Side-chain choices in a nanobody against a PD-(D/E)XK endonuclease-like protein

Target sequence: MLADEAAFSKVAGRLSDDLHLPTEWRASLVAFIANALPSWRDDPLRPAATAETILTAQLCALLNSASRKSRGWDYLQFRMEEPDEVVRGRAIDLVAAPLGQLIWIDGRRYSQYEPLLPLECKRLPTPAGRERDEREYLHSRHGSRGGVQRYKTGDHGAAHAQAAIIAYLQTDDIPTWYGRIGQWIVDLSSENTNWTDDDQITLNSHDVERGLAQLSSNHVRDRGLSGIAIDHIWICI

Starting nanobody: QVQLQESGGGLVQPGGSLRLSCAASGTISSNRTLGWYRQAPGKERELVASIFRGDVTSYAESVEGRFTISRDNVKNTLYLQMNSLKPEDTAMYYCRDPTRDSWGQGTQVTVSS

The two are predicted to dock like this:
């Protein structure tokens, strides 16, 4: 019923209180997430974990807490979403979405049911397994399980021109993984997949003490989709 | 197949300078990621400096402003210029190409008054 006018007014007022964000806001969101990672990793209350799904659940909980406590970020929620085909993928989608207020970026409107930024979470190294490819951060021979691959095919992020991948580096350091990933892209380009030198990752920052890096890459996509820019966030666990 | 060999360590007084070299038996093109690491007695090996594609560099906070990583692609040599050395810099220093599974014997740097 119109049980109380306050509840009815809140729904109407919410629709009239749309939030307009600048184009650059997604870069600020990536930086917000990146800067939360060392605090999450080093929290003495965090249980030790190696499984990608457990790490991502912990991070999701932390990001929700951090955004609630942060002026300017308290209009967001974070949630985990399973891939459409659970059997095929081990990838876990992390989603940043409006908490309930409609958000506008570049003339496009987002509700709480639509991601503002698609994110993929991956472990490095890829866990051993029958249907696992060591290069799965980029590309998997075992279906569409590759992190970058899913964005390139449009299996993830098809409605977006910007996306992210968070990598949990469980062994080795950032220079080691940067060199290794860079070489894998060279190898993929020579194997005549849909990979070229233009897919190469670029280091933007490396905080040696925090074990944290931000990187970028740009990709041409399948099926007539426009290109996609990927922000990579690497954290040494 | 590239072999890396460190040299240039030694004993030096605080405030002094050393230049470490890492000779490679093959090409260390500007597209490769290379780094210097160090290990003090009883401590874990730590990253000191890195040089990335396009000669982008990064440094540990403890050495930033004092150490400079560089490479000479003609001589296939990686360098670490160490200035304003402190006793805390005493360690075995290693160079590394991340595509390798092993560490060499390194070169000892000792900073002692």

The target is a PD-(D/E)XK endonuclease-like domain-containing protein from Pseudomonadota. Its site has a largely nonpolar patch, formed by helical Pro175, Tyr178 and Val208 and strand residue Leu203, alongside polar Asp173, Thr176, Gln200, His206 and Glu209. The nanobody meets it with framework residues and all three binding loops, CDR1 to CDR3. Numbering is sequential along each chain, with no antibody scheme applied.

All structures and binding effects here are model predictions, so experiments could show something different. Each mutant is built on the baseline, the best design so far, and compared with it.

We begin with binder Phe52 to Tyr in CDR2, where the ring rests against target Pro175, Tyr178 and Leu203. If this mutation is applied, binding is predicted to go down. Tyrosine keeps those contacts and adds a hydrogen bond to target His206, which may not repay the cost of taking its hydroxyl out of water.

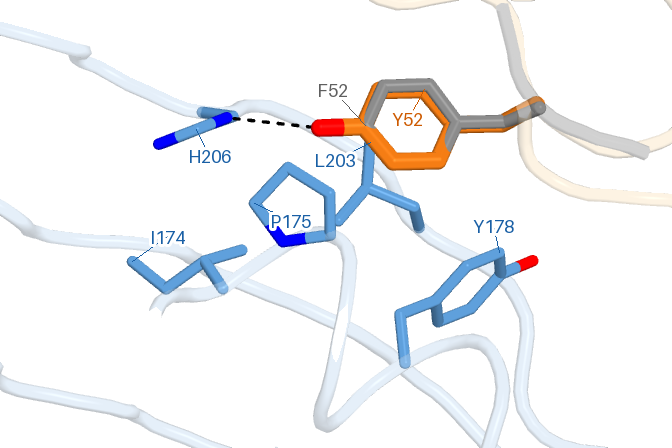
Phe52 to Tyr, with the old side chain gray, the new one orange, and target residues including Pro175, Tyr178 and His206 blue. Only one of the repeated predictions is pictured each time, with dashes for its possible hydrogen bonds; a bond that most other predictions lack is treated as absent in the text.

Binder Arg53 to Lys changes a CDR2 residue that lies against target Tyr178 and Gln200 and hydrogen-bonds to Tyr178 and the Ile201 backbone. Grafting it onto the baseline loosens the predicted grip. Lysine only grazes Tyr178 and Gln200, although binder Phe52 gains contact with target His206 and binder Arg96 bonds to target Thr176. Positive charge alone seems unable to replace arginine's broad guanidinium group.

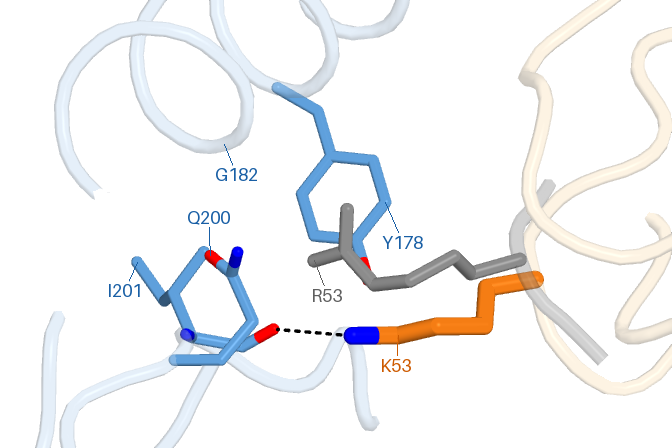
Arg53 to Lys beside target Tyr178, Gln200 and Ile201.

Binder Phe52 to Ile puts a branched side chain where the ring meets target Pro175, Tyr178 and Leu203. Here the mutation sharply lowers predicted binding. No reliable pose emerges, so we can only infer that being hydrophobic is not enough.

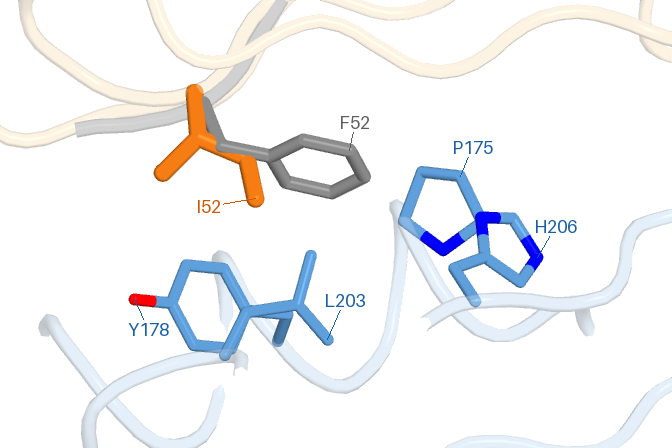
Phe52 to Ile, laid onto the baseline pose near target Pro175, Tyr178 and Leu203.

Binder Arg53 to Gln places a neutral amide where arginine reaches target Tyr178, Gln200 and Ile201. With this change, binding is expected to fall steeply. Glutamine merely brushes Tyr178, probably because it is too short to span the same gap.

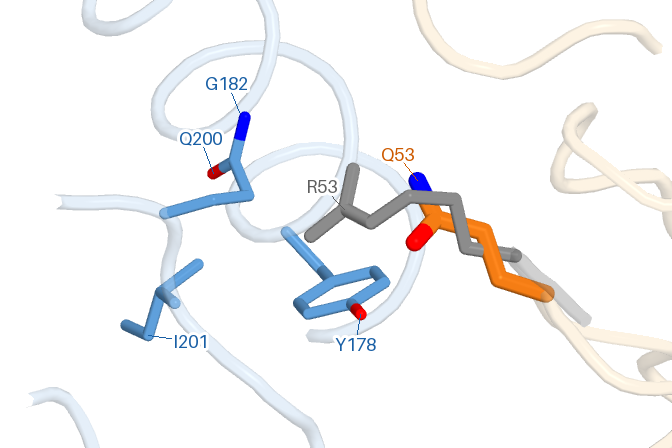
Arg53 to Gln beside target Tyr178, Gln200 and Ile201.

Binder Ser58 to Gly removes a CDR2 side chain that touches and hydrogen-bonds to target His206. Adding it to the baseline greatly weakens the modelled grip. The binder cannot be placed with confidence; the missing hydroxyl and a more flexible backbone are both plausible causes.

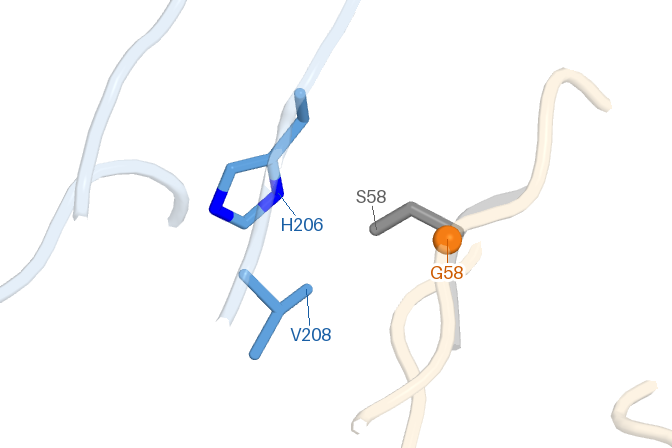
Ser58 to Gly near target His206 and Val208.

Binder Ser58 to Asp exchanges the hydroxyl bonded to target His206 for a carboxylate. Here computed binding drops a long way. The pose is uncertain, but the extra bulk or charge may not fit where serine does.

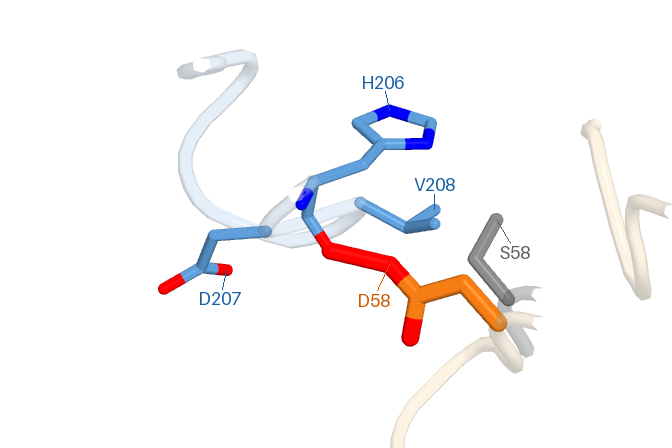
Ser58 to Asp near target His206, Asp207 and Val208.

Binder Tyr59 to Arg alters a CDR2 residue that only skims target Val208. If it is applied, predicted binding goes down sharply. There is no dependable pose, and so faint an original contact does not explain the loss.

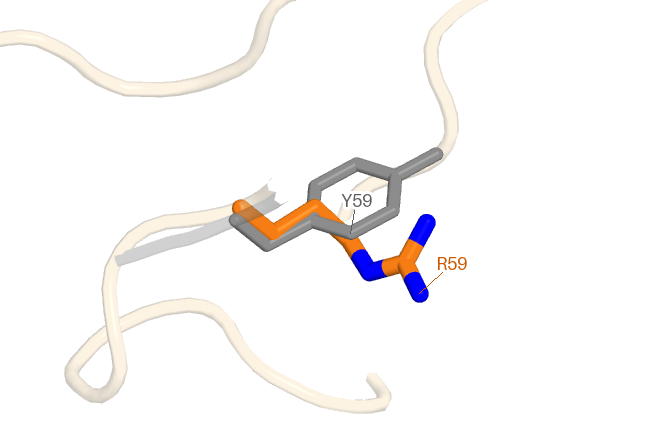
Tyr59 to Arg, laid onto the baseline pose, with no target residue close enough to draw.

Binder Arg53 to Ser shortens the side chain that engages target Tyr178, Gln200 and Ile201. Grafting it in loosens the predicted grip considerably. The pose shifts, and serine scarcely reaches Tyr178. Taken with lysine and glutamine, this suggests that both arginine's length and its hydrogen-bonding tip matter.

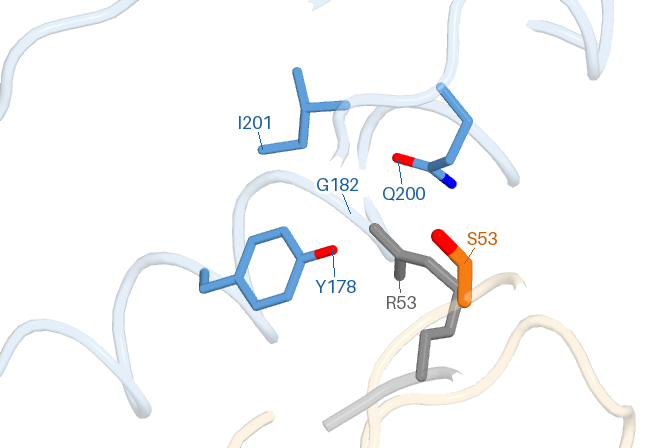
Arg53 to Ser beside target Tyr178, Gln200 and Ile201.

The next mutant combines binder Phe52 to Ser and Ser58 to His, changing the ring on target Pro175, Tyr178 and Leu203 and the hydroxyl on His206. Here the pair greatly lowers predicted binding. No trustworthy pose results. Losing the ring is a likely contributor, but the two effects cannot be separated.

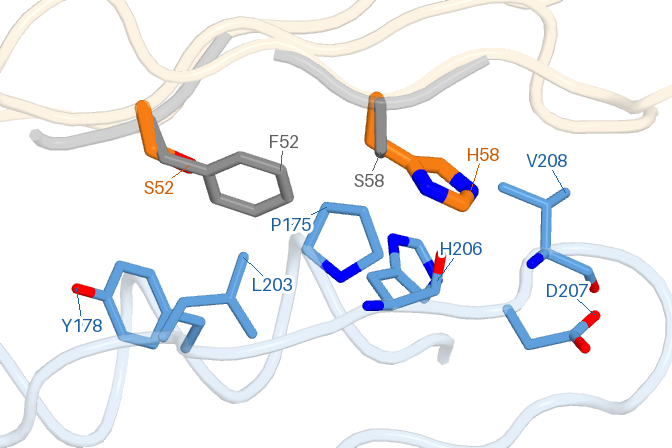
Phe52 to Ser and Ser58 to His, laid onto the baseline pose near target Pro175, Tyr178 and His206.

Binder Ser58 to Arg with Tyr59 to Asn replaces the partner of target His206 and the residue grazing target Val208. If both are applied, binding is predicted to fall far. The pose is again unresolved. Either mutation could be responsible, since other substitutions at each position are costly alone.

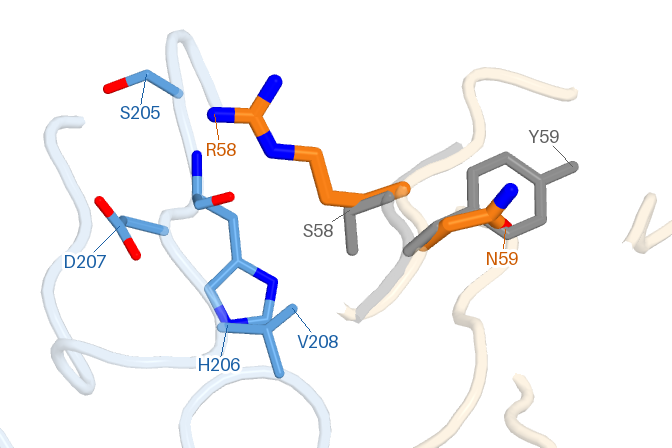
Ser58 to Arg and Tyr59 to Asn, laid onto the baseline pose near target His206, Asp207 and Val208.

Binder Phe52 to His offers a smaller, polar ring to phenylalanine's target partners Pro175, Tyr178 and Leu203. On the baseline, it leaves the modelled grip much looser. Histidine touches the same residues, but the pose moves: binder Ser58 loses its bond to target His206, and binder Glu61 its packing against target Glu209. The ring at 52 may therefore help seat the wider interface.

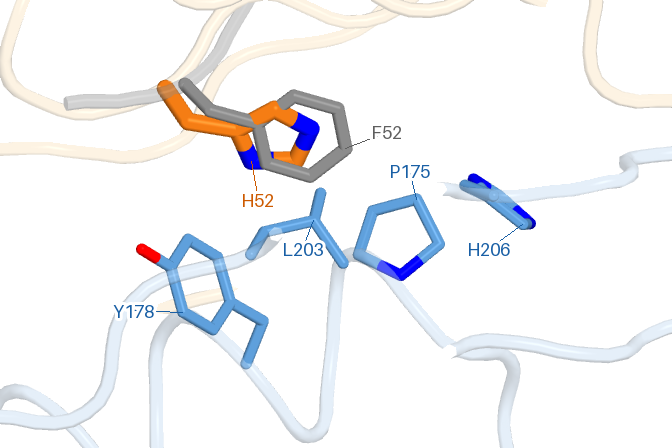
Phe52 to His among target Pro175, Tyr178, Leu203 and His206.

Binder Arg32 to Phe changes a CDR1 residue with no consistent target contact. Here the mutation raises predicted binding, and this mutant becomes the baseline. The ring settles against target Gln183, plausibly adding buried surface where the flexible arginine offers little. Elsewhere, binder Arg96 gains a hydrogen bond to target Thr176, while binder Arg53 loses its bond to target Tyr178, which thus appears dispensable.

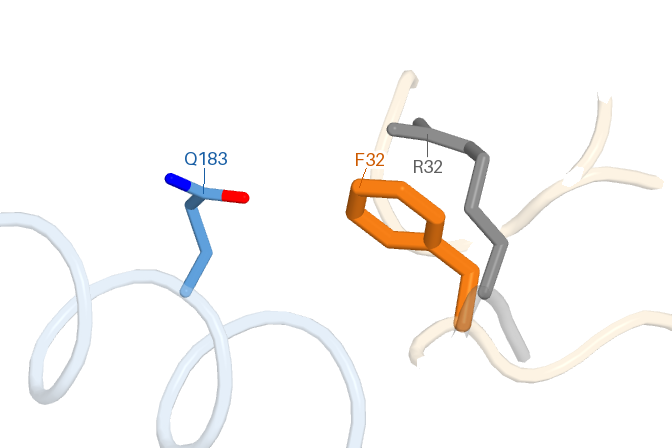
Arg32 to Phe beside target Gln183.

With Phe32 carried forward, binder Ser58 to Tyr enlarges the residue bonded to target His206. If this is applied, expected binding goes down steeply. Tyrosine lies against target Leu203, Ser205 and His206 and bonds to the Asn204 backbone, but the His206 hydrogen bond is gone. Broader contact apparently cannot substitute for serine's close fit.

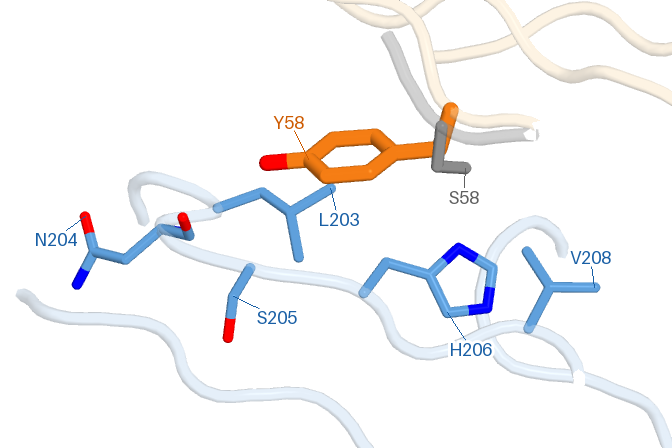
Ser58 to Tyr near target Leu203, Asn204, Ser205 and His206.

Binder Ser58 to Leu comes with Arg96 to Tyr in CDR3; the old residues hydrogen-bond to target His206 and Thr176, respectively. Grafting both onto the baseline greatly loosens its predicted grip. No convincing pose is found. Leucine cannot make serine's side-chain bond, though the change at 96 may also contribute.

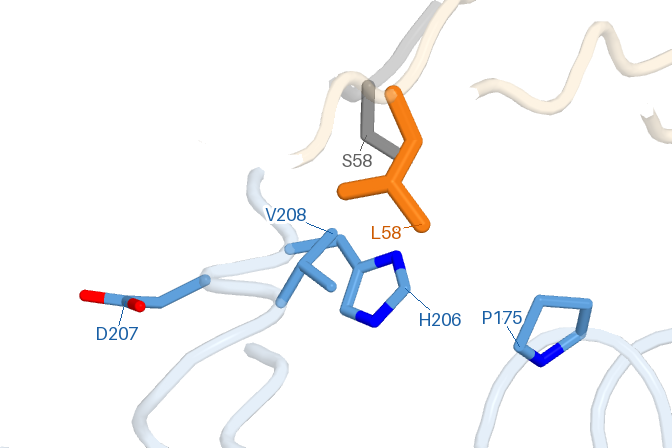
Ser58 to Leu, laid onto the baseline pose near target Pro175, His206 and Val208.

Next are binder Thr33 to Val in CDR1 and Pro98 to Asn in CDR3. In the baseline, threonine touches target Pro175 and Tyr178, and proline touches target Pro175 and Thr176. Here the pair raises computed binding, and both mutations join the baseline. The old contacts persist, while Val33 also reaches target Gly179, Asn98 hydrogen-bonds to Thr176, and binder Ser50 now meets Pro175. Valine, similar in size to threonine but nonpolar, may suit this patch, and the amide may suit Thr176's hydroxyl. Neither mutation is tested alone, so the credit stays with the pair.

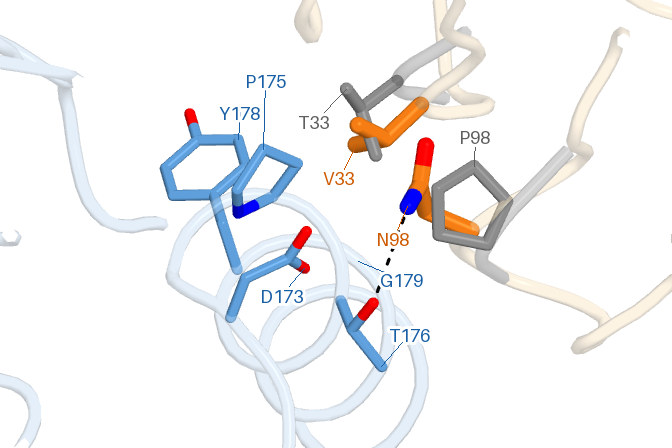
Thr33 to Val and Pro98 to Asn near target Pro175, Thr176, Tyr178 and Gly179.

Binder Ser58 to His with Asp101 to Asn changes the partner of target His206 and a CDR3 residue that just brushes target Arg180. If both are applied, binding is predicted to drop sharply. His58 contacts target Leu203 and His206 without the hydrogen bond, and Asn101 remains marginal. Binder Arg96 gains salt bridges to target Asp172 and Asp173, and binder Arg53 bonds to the target Tyr178 backbone. Losing serine may outweigh these gains, although this mutant does not isolate it.

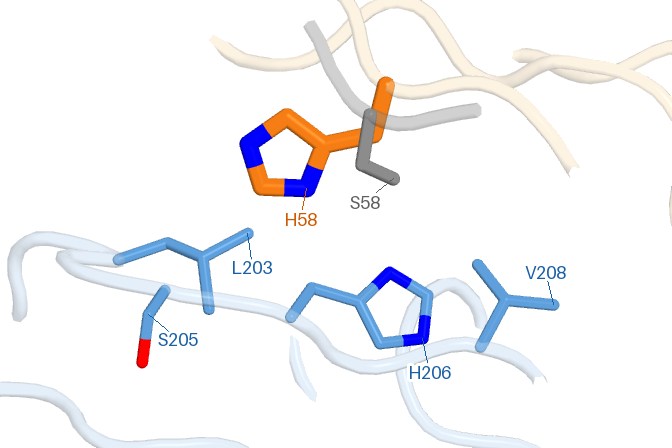
Ser58 to His near target Leu203, Ser205 and His206.

Binder Phe52 to Ile returns on the current baseline, where the ring touches target Pro175, Tyr178, Leu203 and His206. Grafting it in greatly weakens the predicted grip. Isoleucine keeps Tyr178 and Leu203 but misses Pro175 and His206, and binder Arg53 no longer packs against Tyr178. A branched side chain seems unable to cover the surface that the flat ring spans.

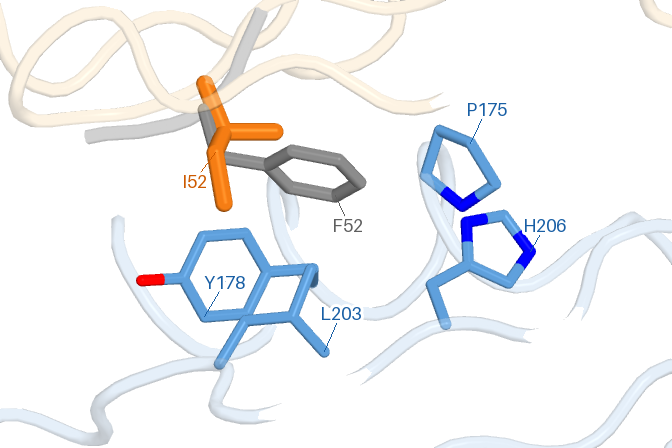
Phe52 to Ile among target Pro175, Tyr178, Leu203 and His206.

The best design overall carries Arg32 to Phe, Thr33 to Val and Pro98 to Asn. It is predicted to bind far better than the starting nanobody, and its interface is modelled with confidence.

Final sequence: QVQLQESGGGLVQPGGSLRLSCAASGTISSNFVLGWYRQAPGKERELVASIFRGDVTSYAESVEGRFTISRDNVKNTLYLQMNSLKPEDTAMYYCRDNTRDSWGQGTQVTVSS

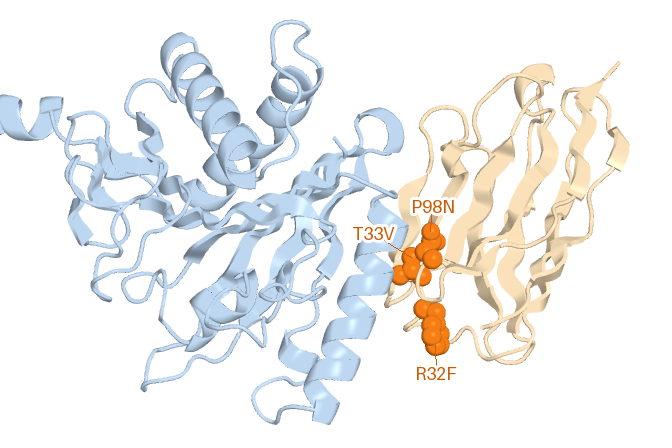
The whole final complex, with the target pale blue, the binder pale orange, and side chains that differ from the start as orange spheres.

For this target, the predictions favor keeping the binder's CDR2 intact. Position 52 calls for a nonpolar aromatic ring across target Pro175, Tyr178, Leu203 and His206. Position 53 calls for arginine, long enough to lie against Tyr178 and bond to the Ile201 backbone, and position 58 for serine's small hydroxyl at His206. The binder's framework supports these, with Tyr37 bonding to target Asp173, Leu47 covering target Pro175 and Val208, and Glu61 meeting target Glu209.

The predicted gains lie in the binder's other loops: phenylalanine at 32 against target Gln183, and a small nonpolar side chain at 33 together with an amide at 98 that bonds to target Thr176. The predictions argue against polar or branched replacements at 52, shorter side chains at 53, removing or enlarging the side chain at 58, and arginine at 59. Extra contacts are not expected to help when they come at the expense of this CDR2 core.